The target was the flagellar protein FliJ.

Target sequence: MNKNPSKTAFTTLKKLAQKSVDDYLIKLKKASENQQNAQSQLNVLTNYYTEYQQKLNAALSEGITGSELNNFTLFIASIEQGIEQQKKLLLSLDIKQKQIIKNLNQSQKSLNTYSTLLNKQHNQYLRQQNRLQQKLTDEFAQLQLARRILNEY

Starting minibinder sequence: SEREAANRAIDAWLESAKGVVRPIFASRKEESGEVEELSRIEDGVIRFLEEQTEGIKKEPIEDVEILLASLYVTLFMILNEVIDTFMERARQ

In silico complex, binder last:
């Protein structure tokens, strides 16, 4: 007869798998927030890039000094540098998010496995208890019948 | 250590950011002649960057890259306001 299912090794393994799932969910939330923030910042820089290209084109049409052109050129180059860095950051965050999802799925699969084994062990325990109870009930009925036979006569 | 490497990367970032700021102000000083006012603003921007990067050194290492990226965007917003203000003045 199995020991109480709540004290088996599968109960401990299930608890560890559940903790792993919970930990990865926390990491996934932070990764998603980081991705959203980085995307918002990329959008801001992209809008500045467009705005400054338009300002440069307007200034070129009106005539600008060499100093003004240099200032526009330096600032636009720094925006491009920022955009490139944000794109690299977004790629890095995407890779991290996909790895977290993969690890989460593996932990969920383990959790399901241990939960299924624990349920099977519990059902086997219940079937054993039902068989023992039926055996005891049958034995009591036989004893009661034998007692009546002995007393009547 | 990882923290020492992160702090060196933050210091390198700061020097790179100063390399963006200084030429922009130098160009504008040459054009407008408002050297004293622009120097005060430039010093303020550089001091702001120094204070923010020191703050980032106190943050978890895994957050440093995204915090520096956010600071770069903030720097750009500040520089955009400065450029708009002094470009408009120079044309008048």
């Amino acid at each position: 007869m199995n020991k109480n299912p709540s004290k088996t090794a599968f109960t401990t393994l299930k608890k560890l798998a559940q903790k792993s799932v919970d930990d990865y969910l926390i990491k996934l939330k932070k990764a998603s927030e980081n991705q959203q923030n980085a995307q918002s910042q990329l959008n801001v820089l992209t809008n500045y890039y467009t705005e400054y290209q338009q300002k440069l084109n307007a200034a070129l049409s009106e005539g600008i000094t060499g100093s003004e052109l240099n200032n526009f050129t330096l600032f636009i180059a720094s925006i491009e540098q920022g955009i490139e860095q944000q794109k690299k950051l977004l790629l890095s965050l995407d890779i991290k998010q996909k790895q977290i999802i993969k690890n989460l799925n593996q932990s969920q699969k383990s959790l399901n496995t241990y939960s299924t084994l624990l349920n099977k062990q519990h059902n086997q325990y219940l079937r054993q208890q039902n068989r023992l109870q039926q055996k005891l009930t049958d034995e009591f009925a036989q004893l009661q019948l034998a007692r009546r036979i002995l007393n009547e006569y | 250590s990882e923290r020492e490497a992160a702090n060196r990367a933050i210091d390198a970032w700061l020097e790179s950011a100063k390399g963006v700021v200084r030429p922009i102000f130098a160009s504008r000083k040459e054009e407008s002649g408002e050297v004293e006012e622009l120097s005060r603003i430039e010093d303020g921007v550089i001091r702001f960057l120094e204070e923010q990067t020191e703050g980032i050194k106190k943050e978890p290492i895994e957050d440093v890259e995204i915090l520096l990226a956010s600071l770069y965007v903030t720097l750009f917003m500040i520089l955009n306001e400065v450029i708009d203000t002094f470009m408009e003045r120079a044309r008048q």

All structures and effects on binding were computed rather than measured, and may be mistaken.

## Mutant 1: Ile24Leu

Ile24Leu, in the binder's first helix, ranked level with the starting design and was not kept. Isoleucine had rested against target Phe75, whereas leucine found no steady partner, and binder Ser27 lost its backbone hydrogen bond to target Ser67. Neither contact appeared essential.

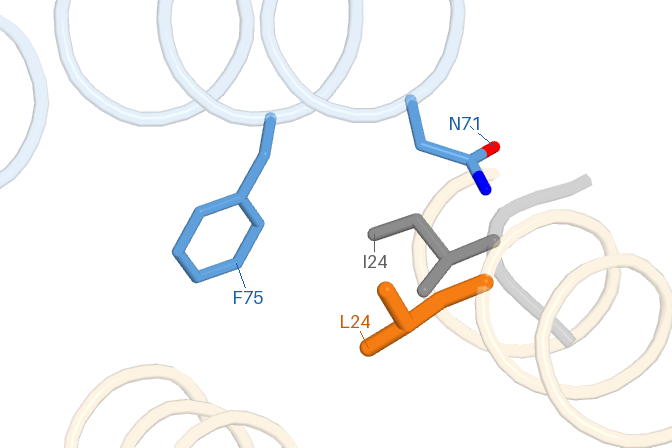
Ile24Leu, with the old side chain in gray, the new one in orange, and target Asn71 and Phe75 in blue. In every panel, a dashed line is a polar contact in that particular model; the description keeps to bonds found in a majority of the models.

## Mutant 2: Ala69Thr

Predicted affinity fell with Ala69Thr, in the binder's third helix. Alanine had only grazed target Gln41, Gln86 and Leu89, and the mutant could not be placed reliably on the target. The larger, branched threonine may not have fitted where the helices approached closely.

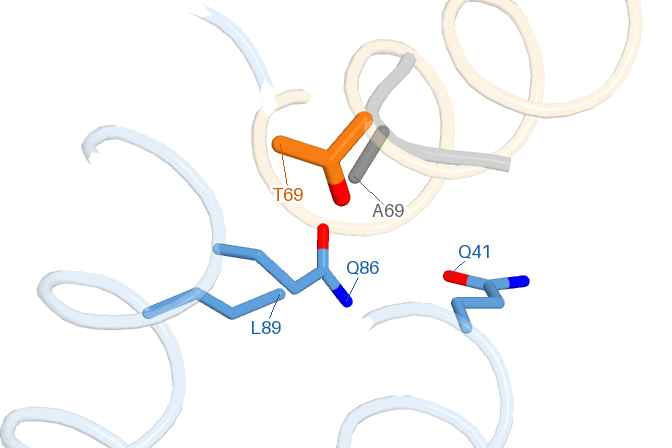
Ala69Thr beside target Gln41, Gln86 and Leu89.

## Mutant 3: Phe76Tyr

Phe76Tyr ranked lower than the starting design. From the third helix, phenylalanine had contacted target Leu45, Phe75, Ser78 and Ile79, but tyrosine gave no dependable model of the complex. Its added hydroxyl was probably hard to accommodate in this largely nonpolar patch.

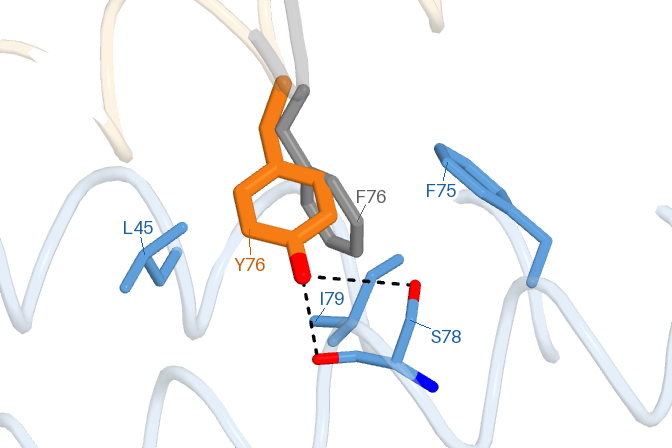
Phe76Tyr among target Leu45, Phe75, Ser78 and Ile79.

## Mutant 4: Tyr72Leu

The predicted effect of Tyr72Leu was neutral. Tyrosine had lain against target Gly82 and hydrogen-bonded to the backbone of target Ser78, while leucine only brushed target Gly82 and Gln85. Binder Ser70 also lost its hydrogen bond to target Gln41. The contacts did not explain why these losses were tolerated.

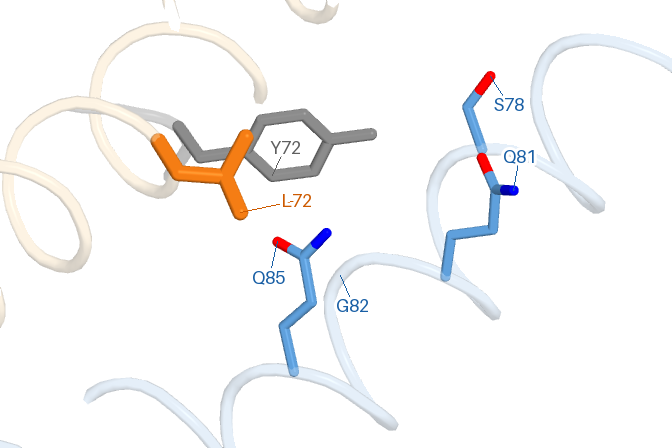
Tyr72Leu with target Ser78, Gln81, Gly82 and Gln85.

## Mutant 5: Leu79Trp

Leu79Trp left predicted affinity about the same. Both side chains reached target Phe75 from the third helix, so the larger ring gained no new partner. Elsewhere, a hydrogen bond between binder Ser27 and target Ser67 disappeared.

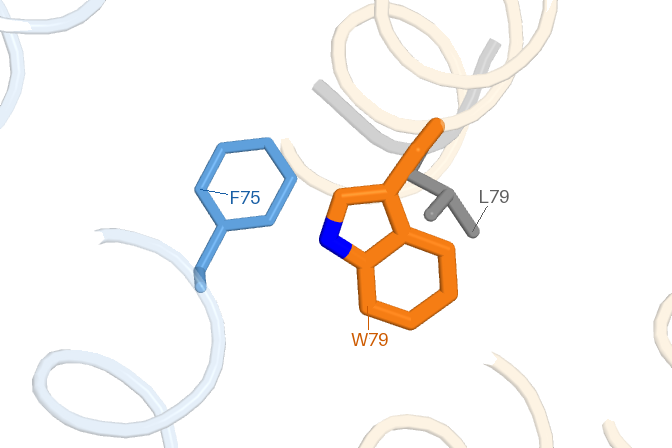
Leu79Trp next to target Phe75.

## Mutant 6: Ser27Tyr

Ser27Tyr made no clear difference to the ranking, and the starting sequence remained the best design so far. Serine had formed hydrogen bonds with target Ser67. Tyrosine instead lay across target Ser67, Glu68 and Asn71 and hydrogen-bonded to Glu68, apparently an even trade.

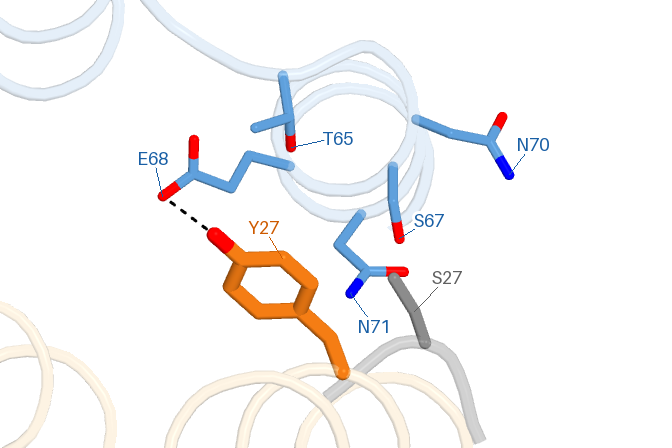
Ser27Tyr with target Thr65, Ser67, Glu68, Asn70 and Asn71.

## Mutant 7: Asn80Lys

Asn80Lys was predicted to strengthen binding and was carried forward. In the third helix, asparagine had contacted target Tyr48 and Tyr52, with a hydrogen bond to the latter. Lysine gave up that bond but still touched both rings, reached target Phe75 and formed a salt bridge with target Glu51. Its long hydrocarbon stem and positive tip probably suited an aromatic surface bordered by an acid. Elsewhere, binder Ile66 gained contact with target Leu93, while binder Tyr72 lost its hydrogen bond to target Ser78.

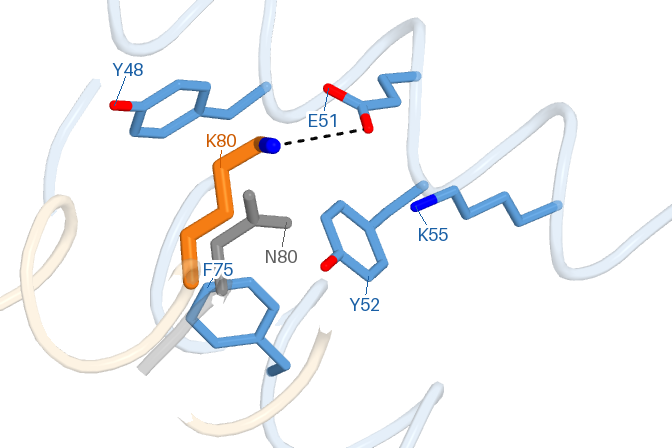
Asn80Lys among target Tyr48, Glu51, Tyr52, Lys55 and Phe75.

## Mutant 8: Arg91Lys

Arg91Lys ranked alongside the best design so far and was not adopted. Arginine, near the binder's C-terminus, had formed a salt bridge with target Glu62, whereas lysine made no lasting contact. This outlying charge pair seemed to contribute little.

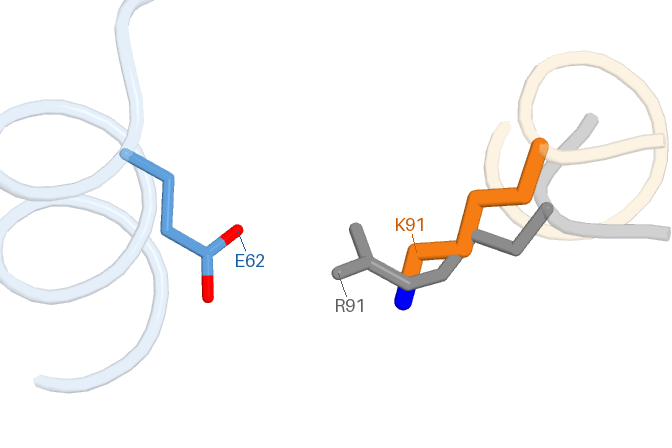
Arg91Lys with target Glu62.

## Mutant 9: Val73Lys

Val73Lys had a negative predicted effect. Valine had sat against target Gln41 and Leu45, and lysine exchanged the Leu45 contact for target Val44. Binder Ile66 also lost contact with target Leu93, and binder Ser70 its hydrogen bond to target Gln41. A long, charged residue here may have disturbed the seating of the third helix.

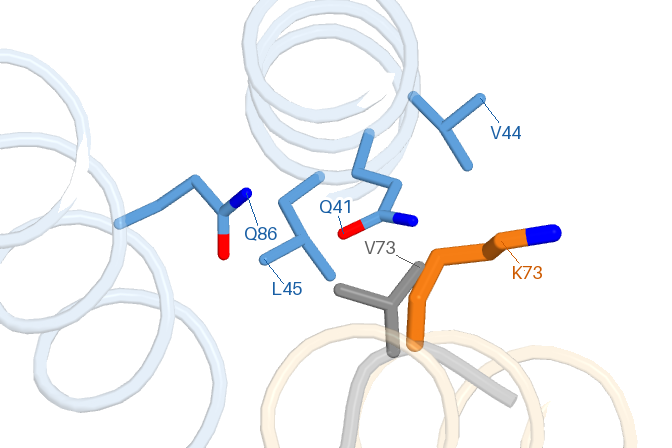
Val73Lys beside target Gln41, Val44, Leu45 and Gln86.

## Mutant 10: Lys80Glu

With Lys80Glu, predicted affinity fell sharply. Lysine had paired with target Glu51 and lain against target Tyr48, Tyr52 and Phe75, while the mutant had no reliable bound arrangement. Reversing the charge probably replaced attraction to Glu51 with repulsion. Lys80 was retained.

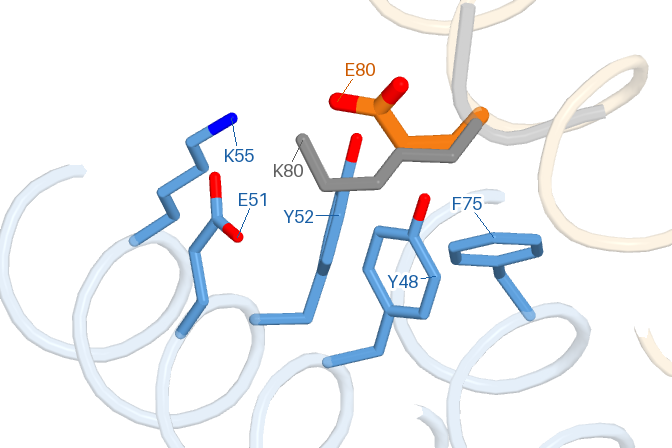
Lys80Glu with target Tyr48, Glu51, Tyr52, Lys55 and Phe75.

## Mutant 11: Asp84Glu

Asp84Glu was predicted to weaken binding. Both acids formed a salt bridge with target Lys55 and a hydrogen bond with target Tyr52, close to the like charge of target Glu51. The losses lay nearby: binder Leu79 and Lys80 no longer touched target Phe75, and binder Ile83 parted from target Tyr52. In this design, the extra methylene may have shifted the neighbouring packing.

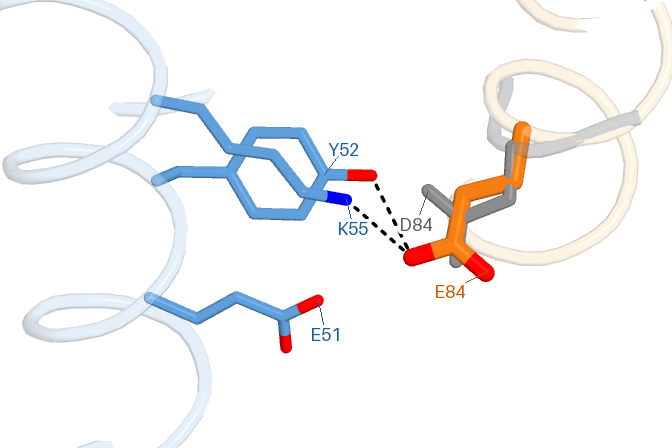
Asp84Glu beside target Glu51, Tyr52 and Lys55.

## Mutant 12: Val20Tyr

Val20Tyr, in the first helix, ranked lower than the best design so far. Valine had just skimmed target Ser78, whereas tyrosine pressed against it and hydrogen-bonded to target Gln81. These added contacts did not account for the decline.

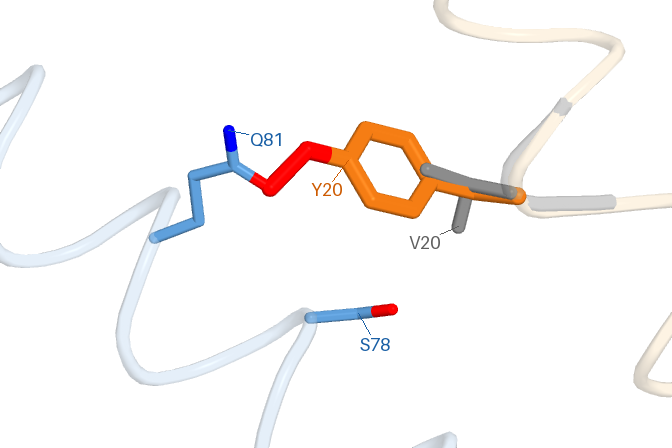
Val20Tyr near target Ser78 and Gln81.

## Mutant 13: Glu31Thr

Predicted affinity rose with Glu31Thr, which joined Asn80Lys in the best design so far. Glutamate in the first helix had hydrogen-bonded to target Asn71 but lay close to the negative charge of target Glu68. Threonine kept the bond and settled against target Ser67. Relief of charge repulsion was a likely reason for the gain.

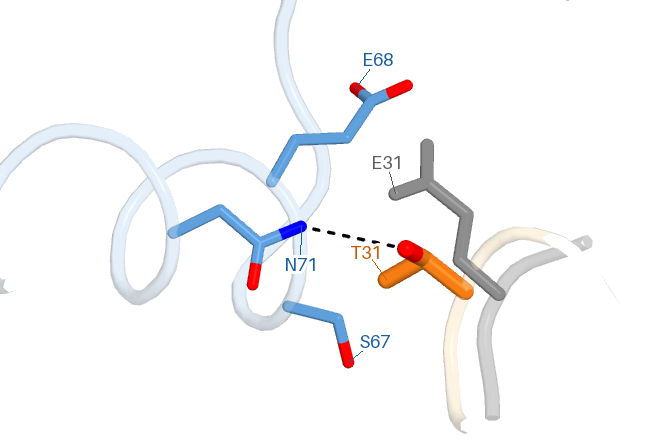
Glu31Thr with target Ser67, Glu68 and Asn71.

## Mutant 14: Thr31Ser

Thr31Ser was predicted to leave binding essentially unchanged, so threonine stayed. Serine preserved the hydrogen bond to target Asn71 but lost the packing against target Ser67. This suggested that a small, uncharged polar residue mattered more than threonine's methyl group.

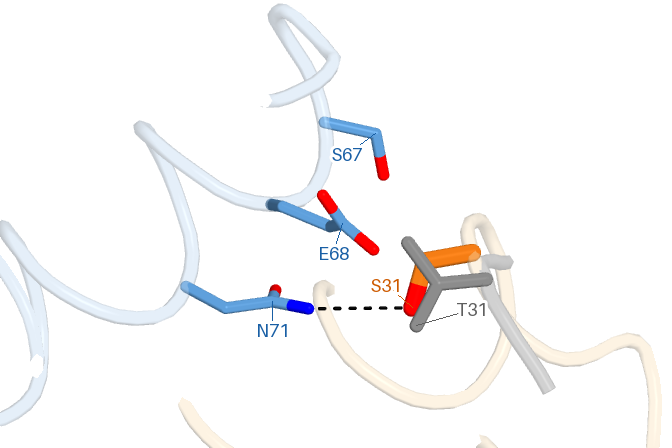
Thr31Ser beside target Ser67, Glu68 and Asn71.

## Mutant 15: Phe76Val

Phe76Val ranked higher and was carried forward. Valine kept phenylalanine's contacts with target Leu45 and Phe75, gave up target Ser78 and Ile79, and gained target Tyr48. In the first helix, binder Pro23 met target Leu74, binder Ser27 gained a backbone hydrogen bond to target Ser67, and binder Thr31 moved its hydrogen bond from target Asn71 to Ser67. Binder Ile83 lost contact with target Tyr52, and binder Asp84 was no longer close to target Glu51. The smaller nonpolar side chain may have let both helices settle more favourably.

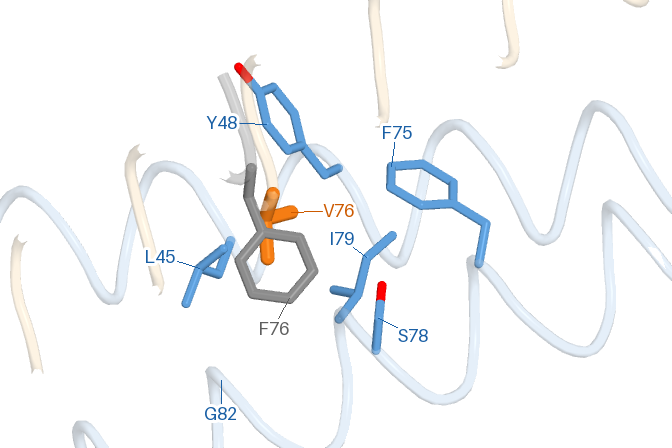
Phe76Val among target Leu45, Tyr48, Phe75, Ser78, Ile79 and Gly82.

## Mutant 16: Leu79His

The ranking held steady with Leu79His, which was not kept. Like leucine, histidine contacted target Phe75, and it also reached target Leu74 and hydrogen-bonded to target Ser78. Losses in the first helix may have offset this: binder Ile24 parted from target Leu74, and binder Ser27 lost hydrogen bonds to target Ser67 and Asn70.

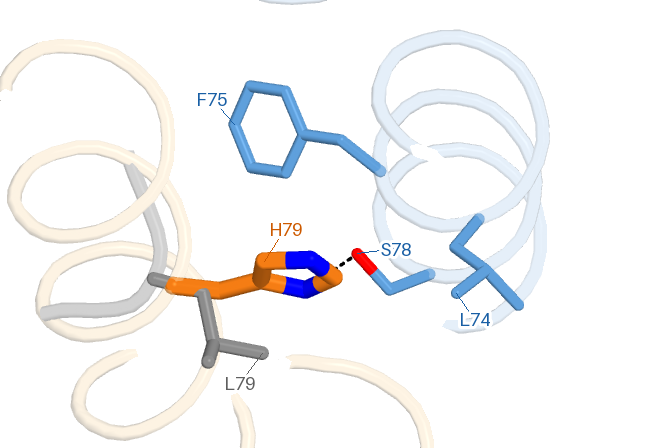
Leu79His with target Leu74, Phe75 and Ser78.

## Mutant 17: Asp84Glu

Asp84Glu, now in a binder carrying Thr31 and Val76, had a neutral predicted effect. Glutamate kept the hydrogen bond to target Tyr52, but lost the salt bridge to target Lys55 and approached target Glu51, which no longer paired with binder Lys80. The contacts left it unclear why this carried no penalty. Aspartate was retained.

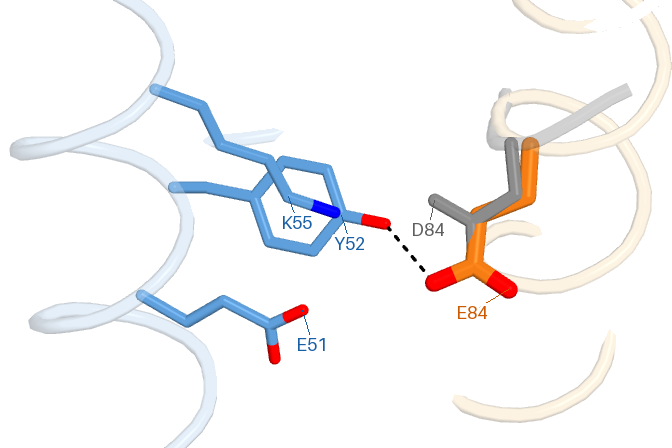
Asp84Glu with target Glu51, Tyr52 and Lys55.

## Mutant 18: Arg91Tyr

Arg91Tyr ranked about equal to the best design so far and was set aside. Arginine had made only glancing contact with target Glu62, and tyrosine had no consistent partner, as expected of a position at the edge of the interface.

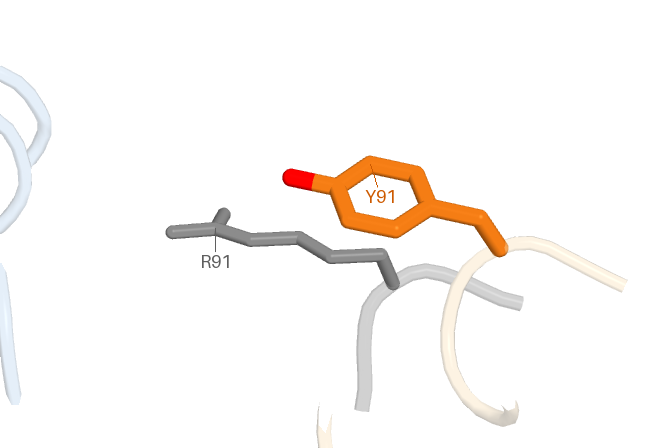
Arg91Tyr, with the old binder laid onto the new pose and no target residue close enough to be drawn.

## Final design

The best design overall carried Glu31Thr + Phe76Val + Asn80Lys. It ranked far higher than the start, and its interface was predicted with confidence.

Final sequence: SEREAANRAIDAWLESAKGVVRPIFASRKETSGEVEELSRIEDGVIRFLEEQTEGIKKEPIEDVEILLASLYVTLVMILKEVIDTFMERARQ

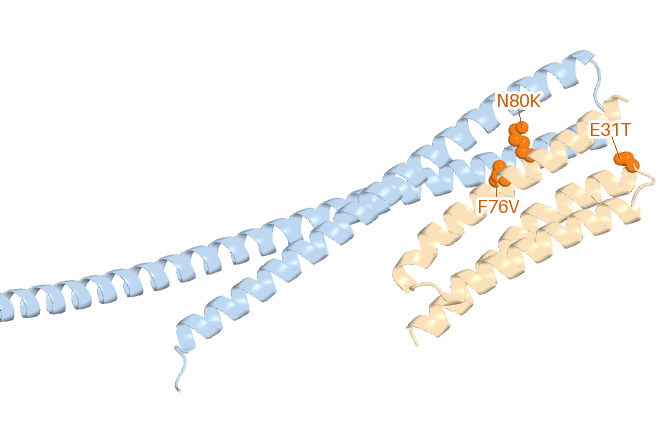
The final complex, with the target in pale blue, the binder in pale orange, and the side chains changed by Glu31Thr + Phe76Val + Asn80Lys as orange spheres.

The predictions favoured an interface carried mainly by the binder's third helix. Compact nonpolar residues suited its centre, where binder Val73 and Val76, with Met77, Leu79 and Ile83, covered target Leu45, Tyr48 and Phe75. Binder position 80 favoured a long, positive side chain that could cross the target's aromatic rings and reach its Glu51, while binder Asp84 paired with target Lys55. On the first helix, a small, neutral hydrogen-bonding residue at position 31 suited the region around target Ser67 and Glu68.

In the binder, the predictions argued against glutamate at position 31 and especially at 80, lysine at 73, threonine in place of the small Ala69, and tyrosine at 20 or 76. Lengthening Asp84 was neutral at best. Binder positions 24, 27, 72, 79 and 91 tolerated the mutations tried but gained nothing from them.